The target is a DUF86 domain-containing protein from Bacillaceae.

Target sequence: MKGITEKQRIFLTQYAGLLQEIDDAAQYAGECYIQGDEDIADRLLASVSTGLIPYNPENMTLTSIFIEDKEAMDQLQHHYSAVLTATQLTEEFTSTKEKMQFLHETFIPALHQWHLTVQKYNPNGGNQYAPH

Starting nanobody (VHH), numbered sequentially along the chain: QVQLQESGGGLVQAGGSLRLSCAASGNERSLRLMGWYRQAPGKEREFVAAILRAGITFYADSVKGRFTISRDNAKNTVYLQMNSLKPEDTAVYYCASLLSGYWGQGTQVTVSS

Nothing here has been assayed, and all structures and effects on binding are computed predictions.

With Met34 to Leu in CDR1, and Thr57 to Ala and Tyr59 to Gln in CDR2, the binder is predicted to bind better. Position 34 has no steady contact with the target before or after, and position 57 still only grazes the target's Ser47. Position 59 keeps its backbone hydrogen bond to the target's Arg43, a bond that needs no particular side chain. These unchanged contacts do not explain the gain, and no single swap can be credited. All three are carried into the working design.

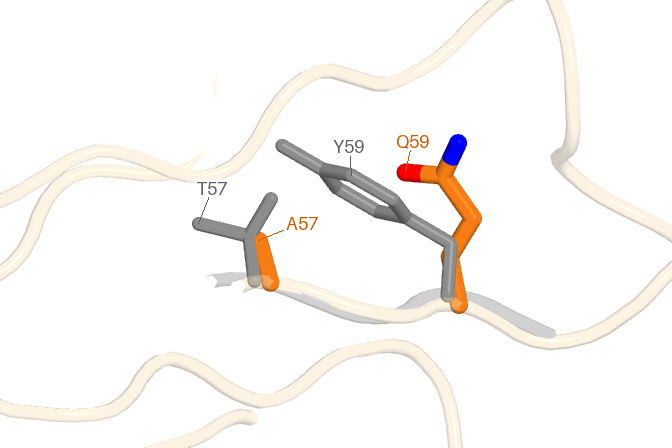
Tyr59 to Gln and Thr57 to Ala, with old side chains gray and new ones orange; target residues, blue in the close-ups, are too distant to be drawn here. Here and below, any dashes link polar atoms that lie close in one sampled model; the text goes by what most predictions agree on, which may be fewer bonds.

Relative to the working design, Leu99 to Pro in CDR3 greatly weakens the predicted association. The leucine packs against the target's Asp24 and Tyr28, whereas proline reaches only Tyr28. Elsewhere, the binder's Arg32, Leu33 and Ala54 gain packing with the target's Asp24, Leu18 or Leu44, but this does not compensate. Proline's short, rigid ring may both cover less surface and distort the loop. Leu99 stays.

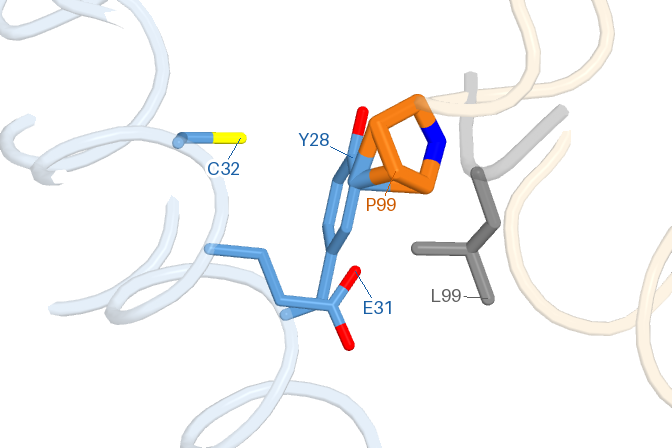
Leu99 to Pro, with the old binder laid onto the new pose, beside target Tyr28, Glu31 and Cys32.

Taken together, Arg32 to Leu in CDR1, Phe58 to Asp in CDR2 and Leu98 to Met in CDR3 are a large predicted loss for binding. Leu32 packs on the target's Asp24 but lacks the arginine's salt bridge to it and its packing on Gln20 and Glu21. Asp58 gives up the ring's packing on the target's Arg43 and Leu44, and Met98 leaves the target's Tyr28, only brushing Ile40. The binder's Gln59 and Asp61 also lose their bonds to Arg43. Shedding so much nonpolar and polar contact probably accounts for the result, and the swaps are dropped.

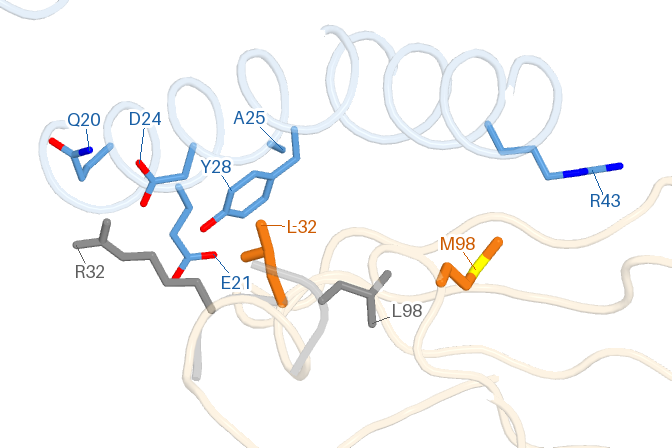
Arg32 to Leu and Leu98 to Met, with target Gln20, Glu21, Asp24, Ala25, Tyr28 and Arg43.

For the variant with Arg29 to His in CDR1 and Leu99 to Ile in CDR3, modelled binding is worse. Histidine, shorter and mostly uncharged, does not reproduce the arginine's salt bridge to the target's Asp24. Isoleucine keeps the packing on the target's Tyr28 but also loses Asp24. The binder's Leu98 gains a backbone hydrogen bond to Tyr28, while its Arg32 stops packing on the target's Glu21. The looser hold around Asp24 is a plausible cause, and neither swap is kept.

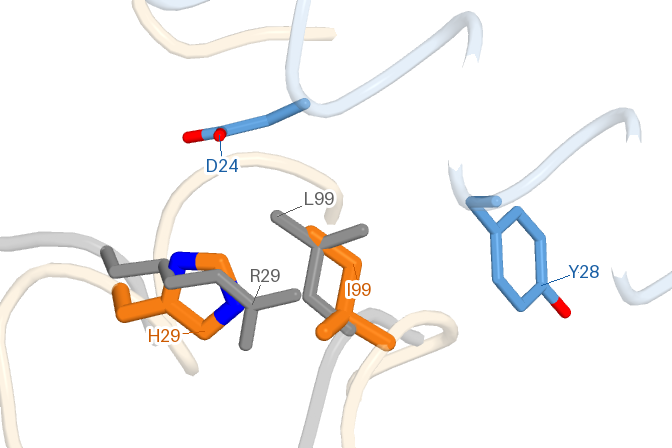
Leu99 to Ile and Arg29 to His, with target Asp24 and Tyr28.

With Leu52 to Lys in CDR2, the binder is expected to bind far worse. The leucine lightly touches the target's Glu21, Ile22 and Val48, and the lysine variant has no reliable pose. Although lysine could in principle pair with Glu21, its charge may be poorly accommodated beside the two nonpolar residues. Leu52 is retained.

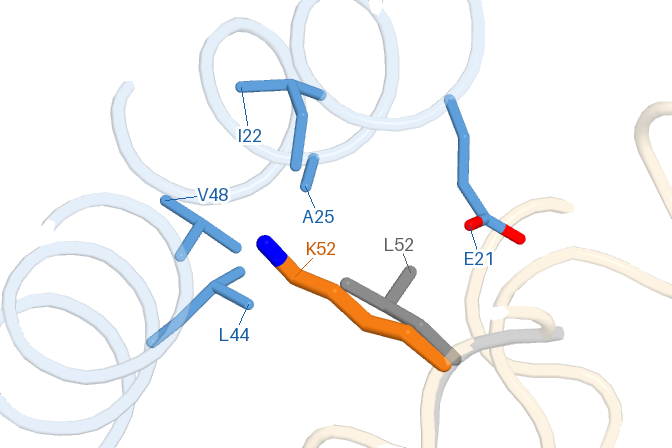
Leu52 to Lys, laid onto the earlier pose, with target Glu21, Ile22, Ala25, Leu44 and Val48.

Compared with the working design, Arg32 to His in CDR1, Leu52 to Asn in CDR2 and Leu99 to Arg in CDR3 sharply weaken the predicted association. The complex cannot be placed with confidence, so the new contacts are unknown. The swaps remove an arginine paired with the target's Asp24 and put polar groups where leucines lie against its Ile22, Val48 and Tyr28. Their separate effects are unresolved, and none is adopted.

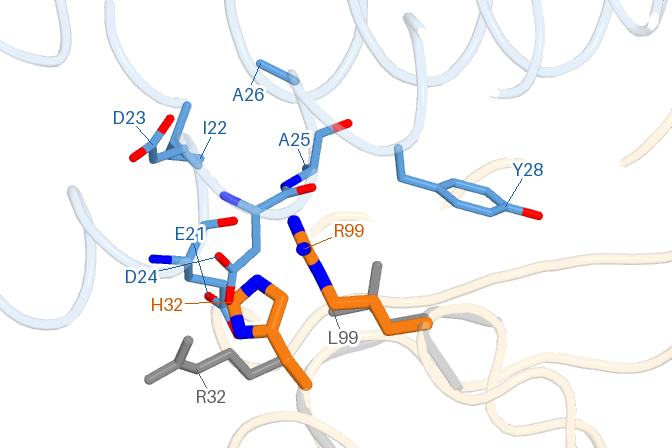
Arg32 to His and Leu99 to Arg, laid onto the earlier pose, with target Glu21 through Ala26 and Tyr28.

By the prediction, Arg29 to Pro in CDR1, Ile56 to Asp in CDR2 and Leu98 to Gly in CDR3 are a heavy loss for binding. No dependable pose emerges. Proline cannot form the salt bridge to the target's Asp24, aspartate brings a charge where isoleucine packs on its Ser47 and Val48, and glycine has no side chain to lay on its Tyr28. Any of these could contribute, and the working design is unchanged.

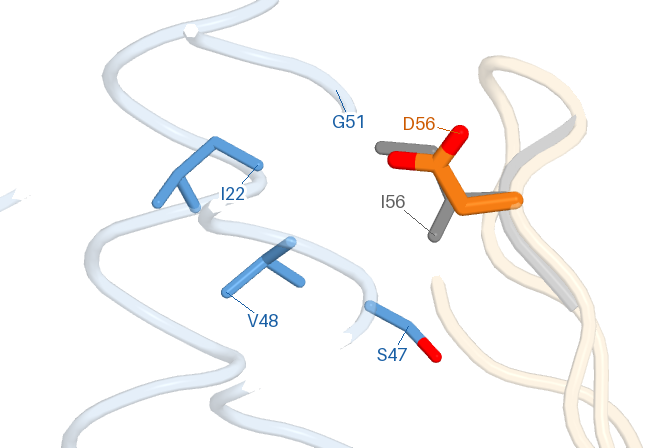
Ile56 to Asp, laid onto the earlier pose, with target Ile22, Ser47, Val48 and Gly51.

For the variant with Leu33 to Met in CDR1 and Phe58 to Tyr in CDR2, the interface is predicted to bind better. Whereas leucine packs only on the target's Tyr28, the longer, flexible methionine also reaches Ala25 and Leu44. Tyrosine preserves the aromatic packing on the target's Arg43 and Leu44, and the binder's Ala57 gains a backbone hydrogen bond to the target's Ser47. The gain comes even though the binder's Arg29 loses its salt bridge and Gln59 its backbone bond. Fuller nonpolar packing is a likely reason, although neither swap is tested alone. Both join the working design.

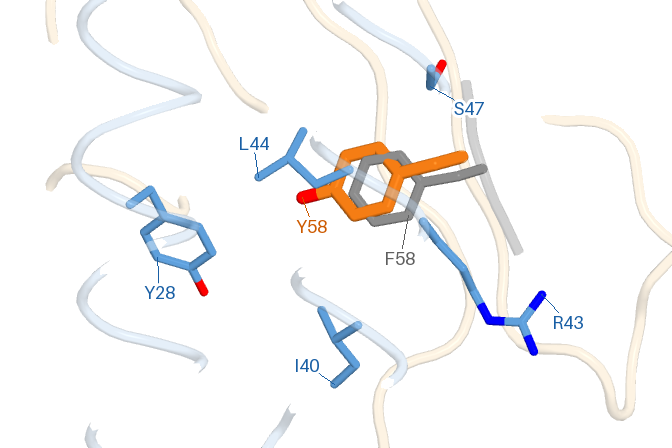
Phe58 to Tyr, with target Tyr28, Ile40, Arg43, Leu44 and Ser47.

With Arg53 to Ser in CDR2, and Leu98 to Phe and Leu99 to Arg in CDR3, predicted binding ends up far worse. The pose is too uncertain to read. Arg53 bonds to the target's Glu21 through its backbone, which serine could also do. Suspicion therefore leans toward the bulky ring and the charge that replace the leucines on the target's Tyr28. The swaps are set aside.

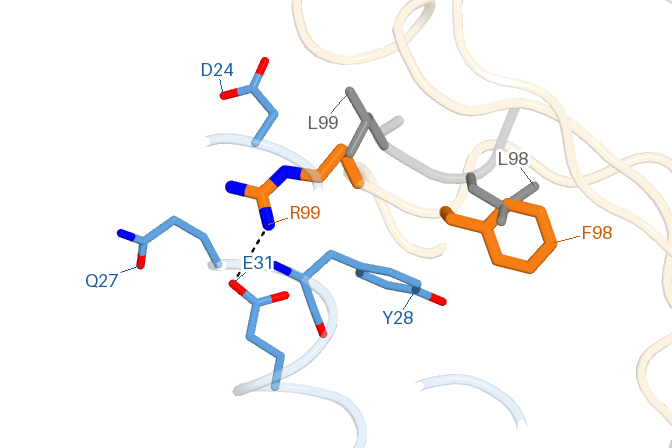
Leu99 to Arg and Leu98 to Phe, with target Asp24, Gln27, Tyr28 and Glu31.

Relative to the working design, Ala54 to Ser, Tyr58 to Ala and Gln59 to Tyr, all in CDR2, weaken the modelled association. Ser54 keeps the backbone bond to the target's Glu21 and adds another hydrogen bond to it, while Tyr59 restores the backbone bond to the target's Arg43. Ala58, however, packs only on the target's Leu44 and no longer on Arg43. The binder's Arg32 and Leu99 also lose their packing on the target's Glu21 and Tyr28, respectively. The lost packing appears to outweigh the added bonds, and the set is not kept.

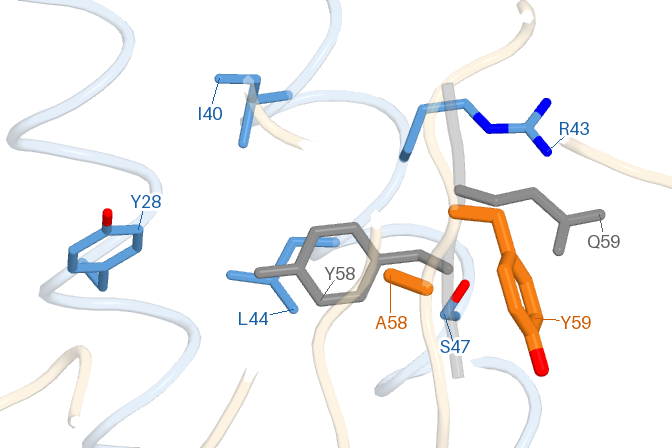
Tyr58 to Ala and Gln59 to Tyr, with target Tyr28, Ile40, Arg43, Leu44 and Ser47.

In combination, Ala54 to His and Ile56 to Gln in CDR2 and Leu98 to Phe in CDR3 are a major computed loss for binding. No trustworthy arrangement is found. Histidine may crowd the spot where alanine's backbone bonds to the target's Glu21, glutamine is a polar substitute against its Val48, and phenylalanine adds bulk at its Tyr28. None is carried forward.

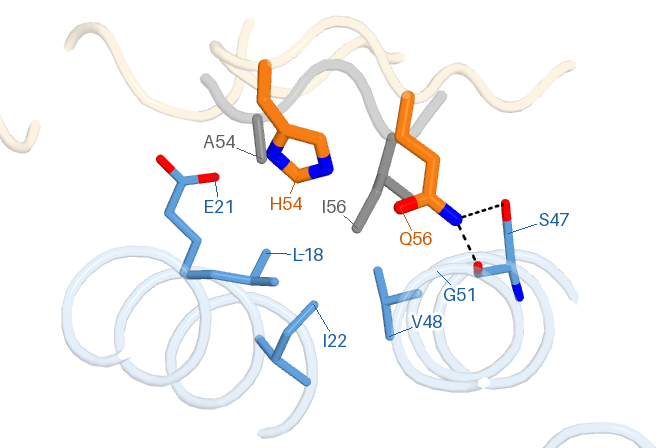
Ile56 to Gln and Ala54 to His, with target Leu18, Glu21, Ile22, Ser47, Val48 and Gly51.

For the variant with Leu52 to Thr and Ala54 to Asn in CDR2 and Leu99 to Lys in CDR3, predicted binding is much poorer. In the working design, Leu52 now packs on the target's Glu21, Ala54 bonds to that same residue, and Leu99 lies on the target's Asp24 and Tyr28. The variant has no settled pose, perhaps because three nonpolar side chains become polar or charged at once. It is discarded.

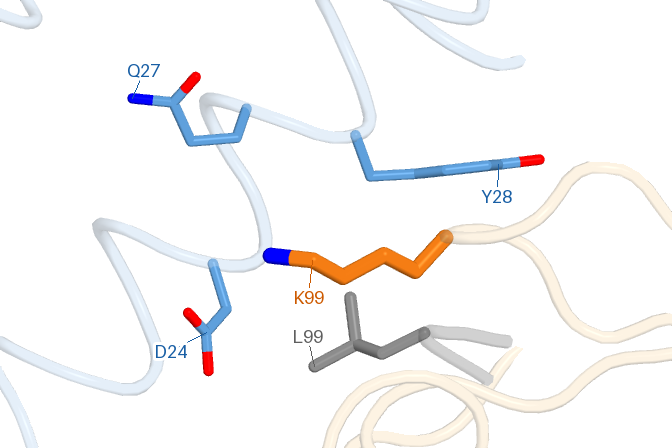
Leu99 to Lys, with target Asp24, Gln27 and Tyr28.

With Arg32 to Ser in CDR1, the binder is predicted to bind better. Arginine packs on the target's Gln20 and Glu21 and forms a salt bridge with Asp24, and serine replaces all of this with a hydrogen bond to Glu21. As the only change, it carries the credit. A short hydroxyl side chain may fit more easily than a long, flexible one, and an exposed salt bridge often contributes little because water competes for both charges. Ser32 enters the working design.

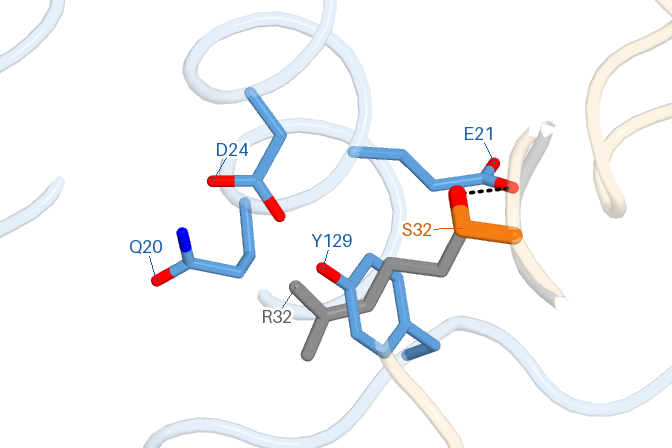
Arg32 to Ser, with target Gln20, Glu21, Asp24 and Tyr129.

Against the working design, Leu52 to Pro, Ala57 to Thr and Tyr58 to Leu, all in CDR2, greatly weaken the expected association. The binder has no well-defined placement. Proline may bend the loop where leucine packs on the target's Glu21, threonine adds branching beside the backbone bond to its Ser47, and leucine removes the ring from its Arg43 and Leu44. The earlier residues remain.

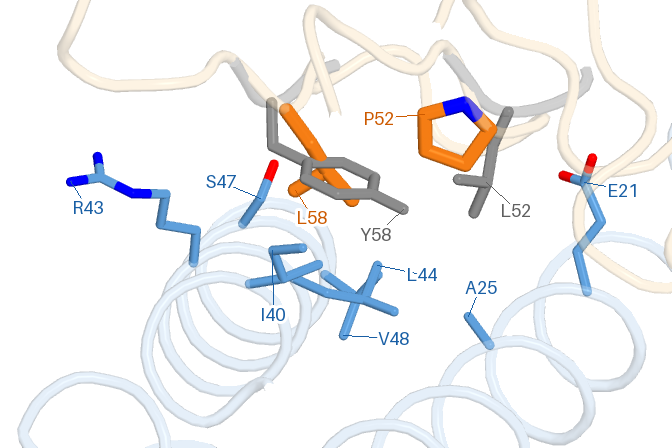
Tyr58 to Leu and Leu52 to Pro, laid onto the earlier pose, with target Glu21, Ala25, Ile40, Arg43, Leu44, Ser47 and Val48.

On its own, Leu98 to Tyr in CDR3 is a large predicted loss for binding. Tyrosine still packs on the target's Tyr28, but contacts change in CDR2. The binder's Ile56 leaves the target's Ser47 and Val48 for Gly51, and its Tyr58 picks up Ser47. This suggests that the larger ring shifts the whole binder, in keeping with the poor showing of the designs carrying Phe98. Leu98 stays.

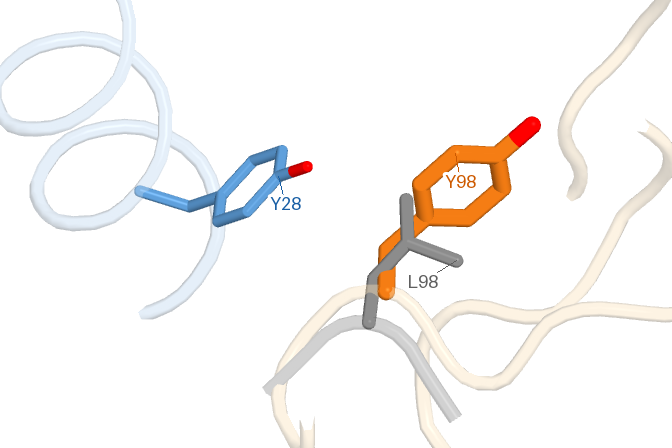
Leu98 to Tyr, with target Tyr28.

For the variant with Glu28 to Tyr and Ser32 to Tyr in CDR1 and Gln59 to Asp in CDR2, modelled binding is far worse. No credible pose is obtained. In the working design, Glu28 packs on the target's Tyr129, Ser32 bonds to its Glu21, and Gln59 only skims its Arg43. Two new rings may overcrowd CDR1, and any attraction between aspartate and Arg43 does not rescue the design. The swaps are not retained.

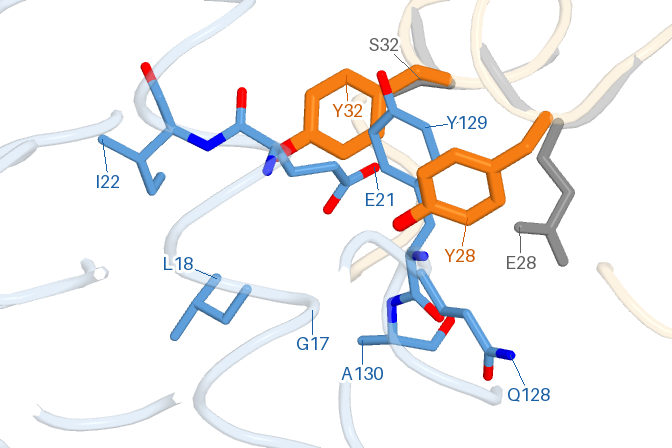
Ser32 to Tyr and Glu28 to Tyr, laid onto the earlier pose, with target Gly17, Leu18, Glu21, Ile22, Gln128, Tyr129 and Ala130.

With Met33 to Tyr in CDR1, the binder is expected to bind much more weakly. Methionine fits among the target's Ala25, Tyr28 and Leu44, whereas the tyrosine variant cannot be positioned reliably. This space apparently accepts an aliphatic chain, either leucine or methionine, but not a broad, rigid ring with a hydroxyl. Met33 is kept.

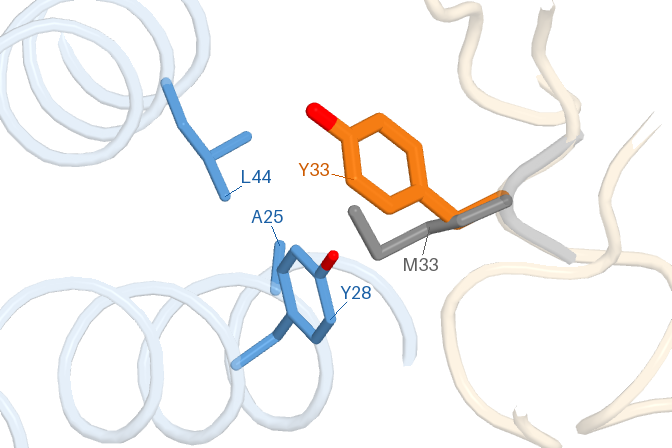
Met33 to Tyr, laid onto the earlier pose, with target Ala25, Tyr28 and Leu44.

Relative to the working design, Ser32 to Gly in CDR1, Leu52 to Phe in CDR2 and Leu98 to Phe in CDR3 severely weaken the predicted association. The pose is again unresolved. Glycine lacks serine's hydroxyl for bonding to the target's Glu21, and the phenylalanines may be too large where leucines pack on its Glu21 and Tyr28. None of the three is adopted.

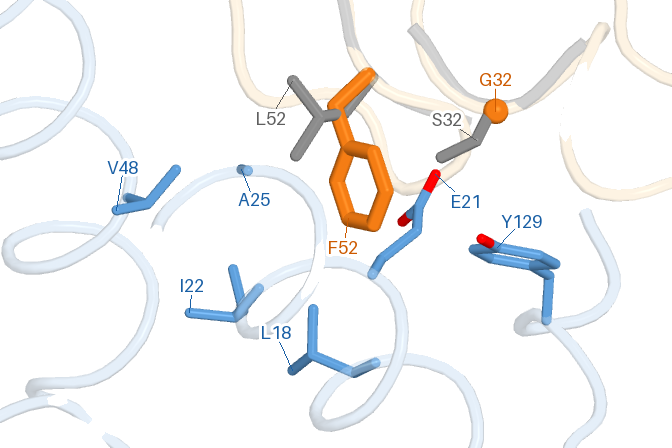
Leu52 to Phe and Ser32 to Gly, laid onto the earlier pose, with target Leu18, Glu21, Ile22, Ala25, Val48 and Tyr129.

The best design overall carries Arg32 to Ser, Leu33 to Met, Met34 to Leu, Thr57 to Ala, Phe58 to Tyr and Tyr59 to Gln. It is predicted to bind far better than the starting nanobody, with a confidently modelled interface.

Final sequence: QVQLQESGGGLVQAGGSLRLSCAASGNERSLSMLGWYRQAPGKEREFVAAILRAGIAYQADSVKGRFTISRDNAKNTVYLQMNSLKPEDTAVYYCASLLSGYWGQGTQVTVSS

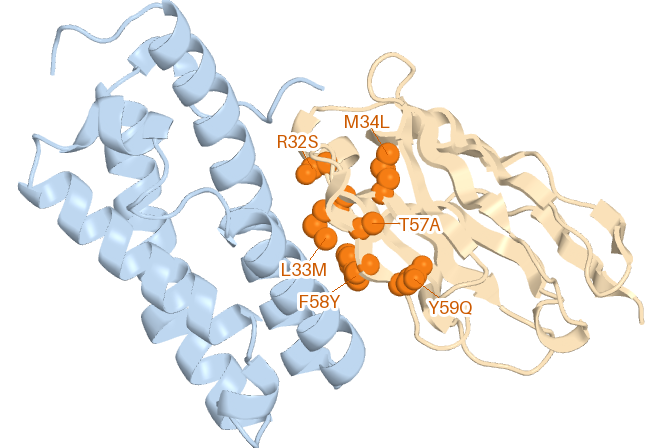
The whole final complex, with the target pale blue, the binder pale orange and the side chains that differ from the start as orange spheres.

Against this largely helical site, the predictions favor closely fitting nonpolar side chains supported by hydrogen bonds. The target's Tyr28 is best served by the binder's Met33, Leu98 and Leu99, with the methionine extending to Ala25 and Leu44. Along the target's Ile40 to Val48, the favored binder has Phe47 on Ile40, an aromatic ring at 58 on Arg43 and Leu44, Asp61 paired with Arg43, Ile56 on Ser47 and Val48, and the backbone of Ala57 bonded to Ser47. The target's Glu21 is met by a small hydrogen-bonding residue at binder position 32, leucine at 52 and the backbone of 53 and 54. Salt bridges to the target's Asp24 appear dispensable.

The clearest things to avoid, each predicted from a single swap, are tyrosine at binder position 33 or 98, lysine at 52 and proline at 99. Designs with polar or charged residues at 56 or 99, or without the ring at 58, also fare poorly in the predictions, although those swaps appear only alongside others.